The starting design is a 63-residue minibinder that sits against the core-binding domain of the tyrosine recombinase XerD from Neisseria meningitidis serogroup A. All structures and binding effects described here come from computational prediction, not from experiments.

Target sequence: MEEGLIDRLLETLWLDRRLNQNTLNGYRRDLEKIARRLSQSGRMLKDADEADLAAAVYVDGEQRSSQARALSACKRLYIWME

Starting binder: MKKRRRVRLSPEERARVRARARAEAEALMRRLGIDPSLADEDFYFFAYGLRHGHRFEGEFDDQ

Predicted starting complex, target first:
Amino acid sequence: MEEGLIDRLLETLWLDRRLNQNTLNGYRRDLEKIARRLSQSGRMLKDADEADLAAAVYVDGEQRSSQARALSACKRLYIWME
Amino acid sequence: MKKRRRVRLSPEERARVRARARAEAEALMRRLGIDPSLADEDFYFFAYGLRHGHRFEGEFDDQ
């Protein structure tokens, strides 16, 4: 389960004091959504490649702003994991 | 977990990489059946970076 990874990222961002709680809650929802979509194809956030992420982020019927925010959350996660 | 090399691009290098990254991203999205017009520069560089093991500095770090 990837819940611990997401929790650790968000705790780090909260302690850095750059982001407020509403923003962190949005990132949590975005990352959990992406993680669920990846799991449908047998992938995890830590293992996803660019194809997996494209399929998980660019889902028909979603608003462009929601897709942009989800992409930003993924970018923060990967920078933090490095 | 993937480990990416930090890369800083000059404006000229960035223009060349952007063109390549866009072409690769659009080809990827067509292969997946996703409308390529949904992607933008943010995705172009992110996907290119993941594919080639790069993390571009100065453009993504603060987004």

The binder's first helix and following loop lay Leu28, Met29, Leu32, Ile34 and Leu38 across target Glu50, Ala51, Ala54, Tyr58 and Arg64. Its second helix sets Phe43 against target Ala54, Tyr58 and Leu71, and Phe46 against target Leu53, Leu71, Cys74, Lys75 and Tyr78. Around this largely hydrophobic patch, binder Asp42 forms a salt bridge with target Lys75, while binder Arg4 and Arg55 pair with target Glu82. Each mutant is compared with the reference, meaning the best design so far.

## Mutant 1: Asp40Asn

Asp40Asn is predicted to be tolerated, with no real gain. The binder's loop aspartate has no stable target contact, and the neutral asparagine only grazes target Leu71, so this charge seems to matter little. The start remains the reference.

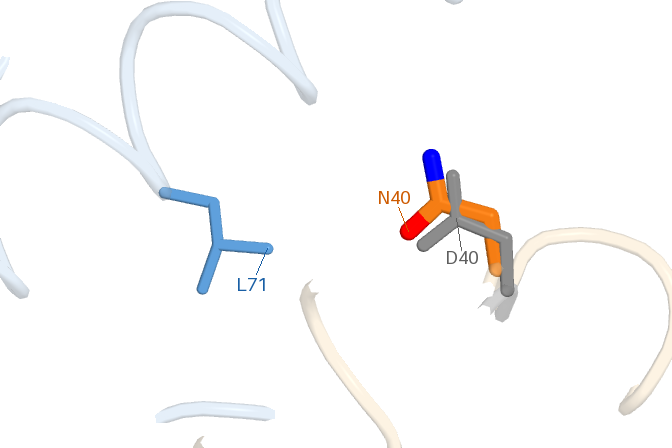
Asp40Asn beside target Leu71, with the old side chain in gray, the new one in orange and the target in blue. Only one of the repeated predictions is pictured each time, with dashes for its possible hydrogen bonds; the discussion ignores those that don't recur across predictions.

## Mutant 2: Ile34Leu

With Ile34Leu, predicted affinity holds level, and the swap is dropped. The loop isoleucine touches target Ala54 and Tyr58, whereas leucine keeps only Ala54. Gains elsewhere, including a salt bridge from binder Glu59 to target Lys75, may offset that loss.

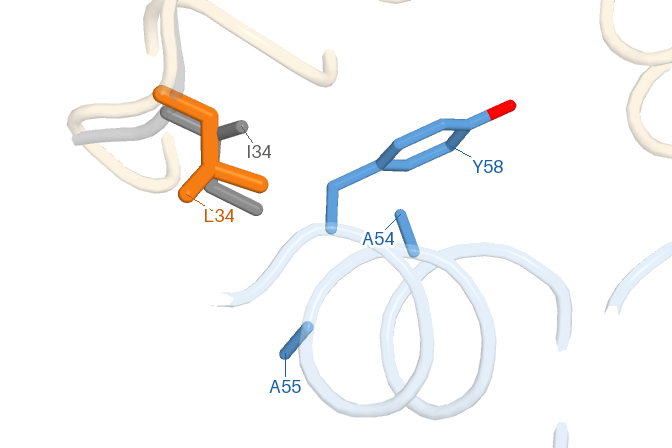
Ile34Leu with target Ala54, Ala55 and Tyr58.

## Mutant 3: Lys2His

The calculation is indifferent to Lys2His, so the reference stays. Near the binder's N-terminus, lysine brushes target Glu82, while histidine rests against target Tyr78. Binder Met1 meanwhile leaves target Met81, which suggests an even trade of peripheral contacts.

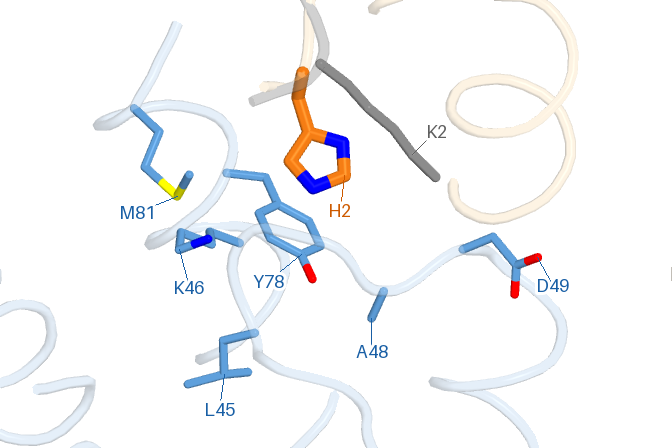
Lys2His with nearby target residues, including Lys46, Ala48, Tyr78 and Met81.

## Mutant 4: Arg22Gln/Glu59Met

Arg22Gln/Glu59Met slightly outperforms the start in silico and becomes the reference. Both swaps remove a charge, one in the first helix and one in the C-terminal loop. Neither position contacts the target consistently before or after, so the contacts do not explain the gain or show which swap is responsible.

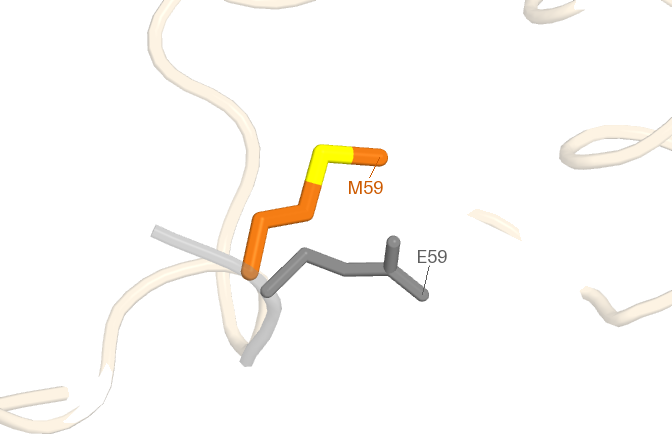
Glu59Met, with no target residue near enough to show.

## Mutant 5: His54Leu

His54Leu leaves the modelled interaction about as strong as before and is set aside. Neither side chain at this strand position engages the target steadily. Elsewhere, binder Arg51 gains a salt bridge to target Glu50 and binder Phe46 loses target Cys74, with little net effect.

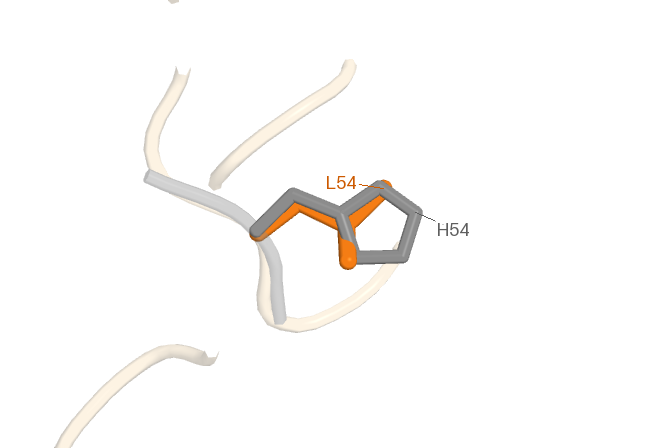
His54Leu, with no target residue within drawing range.

## Mutant 6: Lys2Arg/Asp42Glu

Predicted affinity falls with Lys2Arg/Asp42Glu, and neither swap is kept. In the second helix, the longer glutamate retains the salt bridge to target Lys75, touches target Leu71 and hydrogen-bonds to target Ser72. Binder position 2 trades a hydrogen bond to the backbone of target Ala48 for bonds to target Ile79 and Glu82, including a salt bridge to the latter.

However, binder Arg4 loses target Glu82 and binder Met1 loses target Met81. The new arginine may simply displace an existing partner, or the glutamate may crowd its site, but the pair cannot separate these possibilities.

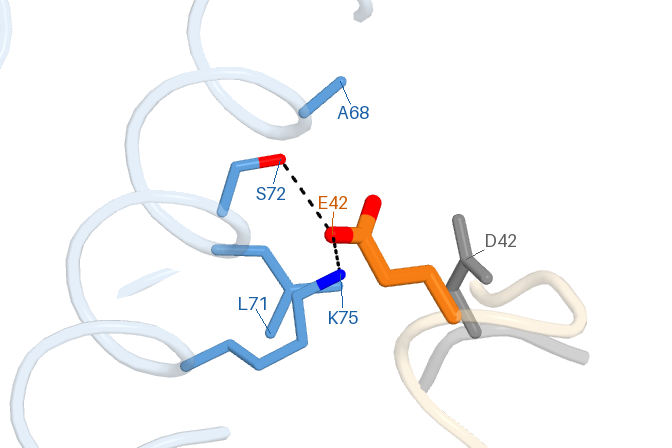
Asp42Glu with target Ala68, Leu71, Ser72 and Lys75.

## Mutant 7: Met1Arg/Arg55Tyr

Met1Arg/Arg55Tyr is disfavored by the calculation and discarded. Arginine at the binder's N-terminus gives up methionine's hydrophobic contact with target Met81. On the strand, tyrosine lies against target Tyr78, Ile79 and Glu82 but cannot reproduce arginine's salt bridge to that glutamate. Either loss could account for the decline.

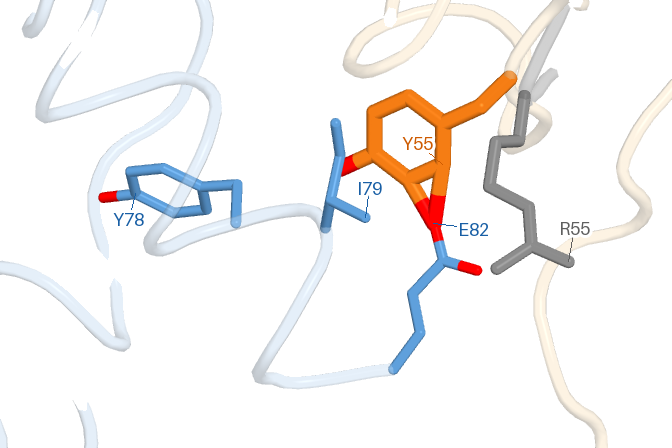
Arg55Tyr with target Tyr78, Ile79 and Glu82.

## Mutant 8: Tyr44Phe

The modelled interaction gets weaker with Tyr44Phe, so tyrosine stays. Neither ring makes lasting target contact from this second-helix position, yet binder Met1, Arg4 and Leu38 lose their packing against target Met81, Glu82 and Arg64, respectively. The hydroxyl may help hold the binder's own shape, though the contacts offer no direct explanation.

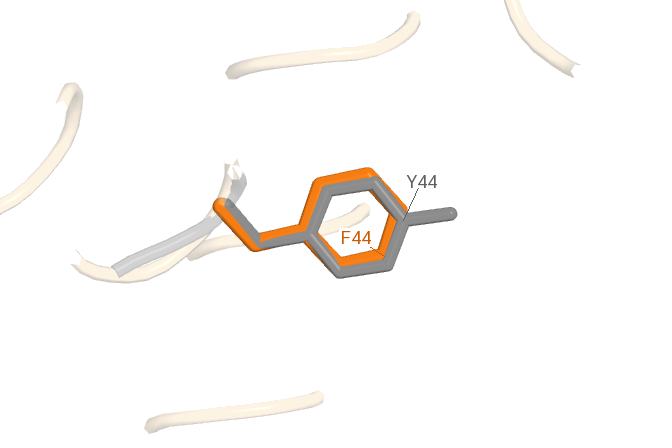
Tyr44Phe, with no target residue close enough to appear.

## Mutant 9: Phe60Gln

Phe60Gln roughly matches the reference in silico and is not adopted. The loop phenylalanine only skims target Lys75, while glutamine settles against it. An aromatic ring appears dispensable here.

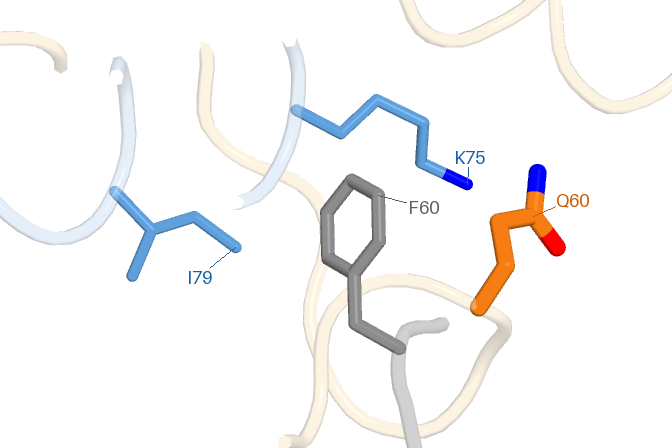
Phe60Gln with target Lys75 and Ile79.

## Mutant 10: Ala25Ile/Asp40Asn/His54Leu

Predicted affinity rises slightly with Ala25Ile/Asp40Asn/His54Leu, and all three swaps enter the reference. Binder positions 25, in the first helix, and 54 still lack stable target contacts, and Asn40 only brushes target Tyr58 and Leu71. Small gains appear elsewhere, such as binder Ile34 reaching target Ala55.

Asp40Asn and His54Leu each look neutral alone, which hints at Ala25Ile or a combined effect. No mutant isolates Ala25Ile, so the credit stays with the group.

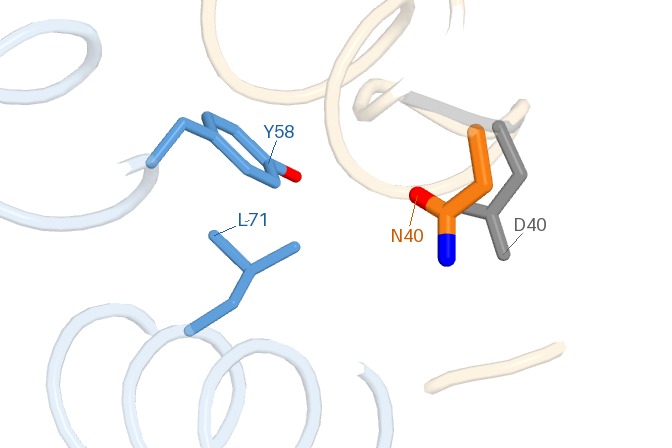
Asp40Asn with target Tyr58 and Leu71.

## Mutant 11: Asp42Ser

Asp42Ser is predicted to be advantageous and is carried into the reference. Aspartate lies against target Leu71 and forms a salt bridge with target Lys75, whereas serine makes just a hydrogen bond to that lysine. Meanwhile, Asp62 in the binder's tail gains contact with target Lys75 and a hydrogen bond to target Ser72. A smaller, neutral side chain plausibly lets the acidic tail approach, which aspartate or glutamate might discourage.

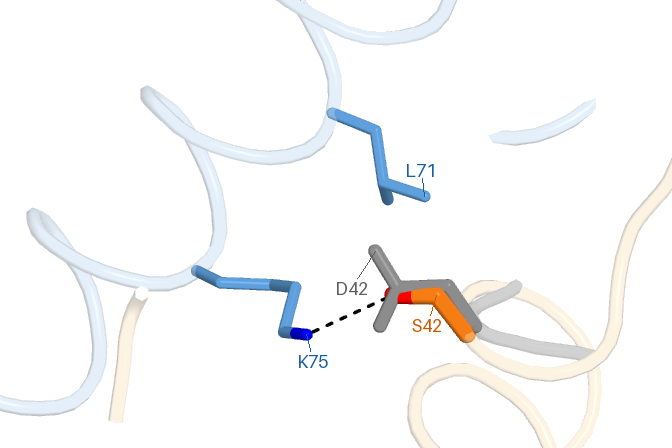
Asp42Ser with target Leu71 and Lys75.

## Mutant 12: Ala47Asn

With Ala47Asn, predicted affinity falls sharply, and the reference is unchanged. This second-helix alanine makes only glancing contact with target Glu50, while asparagine presses against it. Other contacts break, including the backbone hydrogen bond from binder Ser37 to target Arg64. There is probably too little room for the larger polar group without shifting the binder.

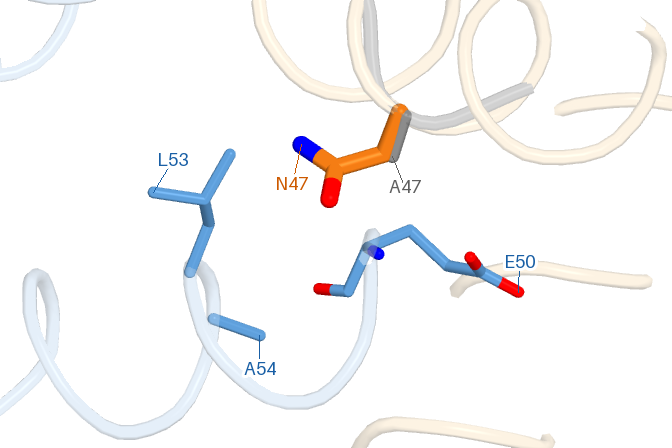
Ala47Asn with target Glu50, Leu53 and Ala54.

## Mutant 13: Lys3Arg

Lys3Arg is neither favored nor disfavored by the calculation and is left out. The loop lysine has no regular target partner, and arginine, with the same charge, only just reaches target Glu82. Binder Ser37 again loses its bond to target Arg64, so that loss alone is unlikely to explain the Ala47Asn result.

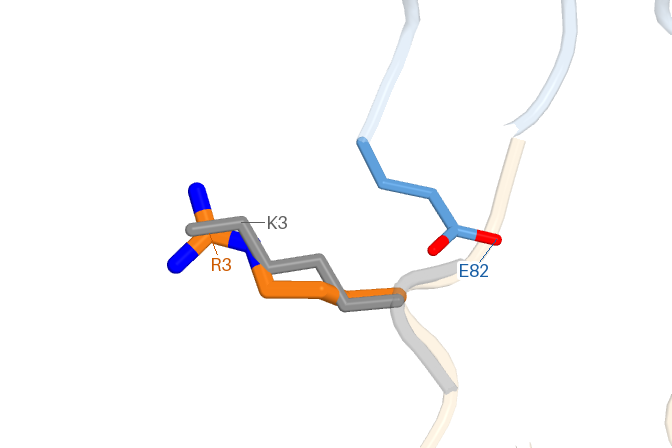
Lys3Arg with target Glu82.

## Mutant 14: Lys2Tyr/Leu28Met/Ala47Arg

Lys2Tyr/Leu28Met/Ala47Arg is predicted to be severely damaging and is rejected. In the reference, binder Leu28 rests on target Glu50 and Ala51, while binder Lys2 and Ala47 lightly touch target Glu82 and Glu50, respectively. The mutant cannot be placed reliably on the target, so its contacts are unknown. Crowding at binder position 47 would fit the asparagine result, but the other swaps may contribute.

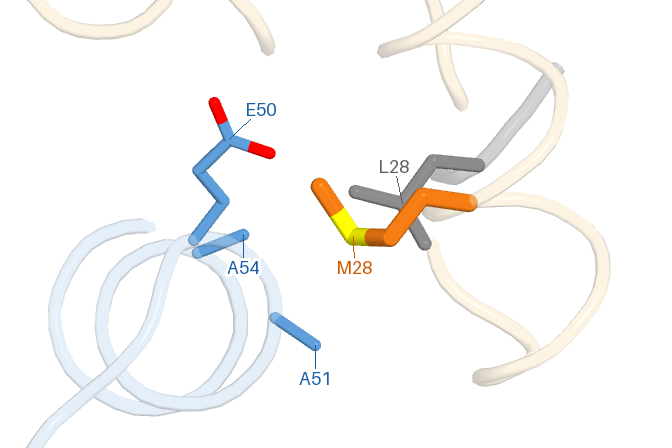
Leu28Met with target Glu50, Ala51 and Ala54.

## The final design and what the target wants

The best design is mutant 11, which carries Arg22Gln/Ala25Ile/Asp40Asn/Asp42Ser/His54Leu/Glu59Met. It far outperforms the start in silico, and its interface is predicted with confidence.

Final binder: MKKRRRVRLSPEERARVRARAQAEIEALMRRLGIDPSLANESFYFFAYGLRHGLRFEGMFDDQ

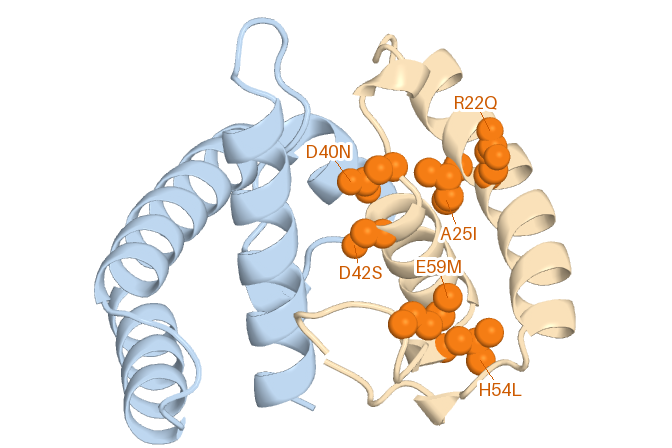
The whole final complex, with the target in pale blue, the binder in pale orange and side chains that differ from the start as orange spheres.

The predictions favor a hydrophobic center, with aromatic binder Phe43 and Phe46 covering target Leu53, Ala54, Tyr58, Leu71 and Tyr78. Nonpolar side chains at binder positions 28, 29, 32, 34, 38 and 50 flank them, although most of this center is inferred from contacts and not probed by swaps. At the rim, the favored design pairs binder Arg4 and Arg55 with target Glu82, and binder Arg51 with target Glu50. Target Lys75 appears best served by a small, neutral hydrogen-bonding residue at binder position 42, with Asp62 supplying the negative charge.

The predictions also favor keeping binder Ala47 small and retaining the hydroxyl of binder Tyr44. They argue against replacing binder Met1 and Arg55 together, and against adding rim contacts at the expense of existing ones.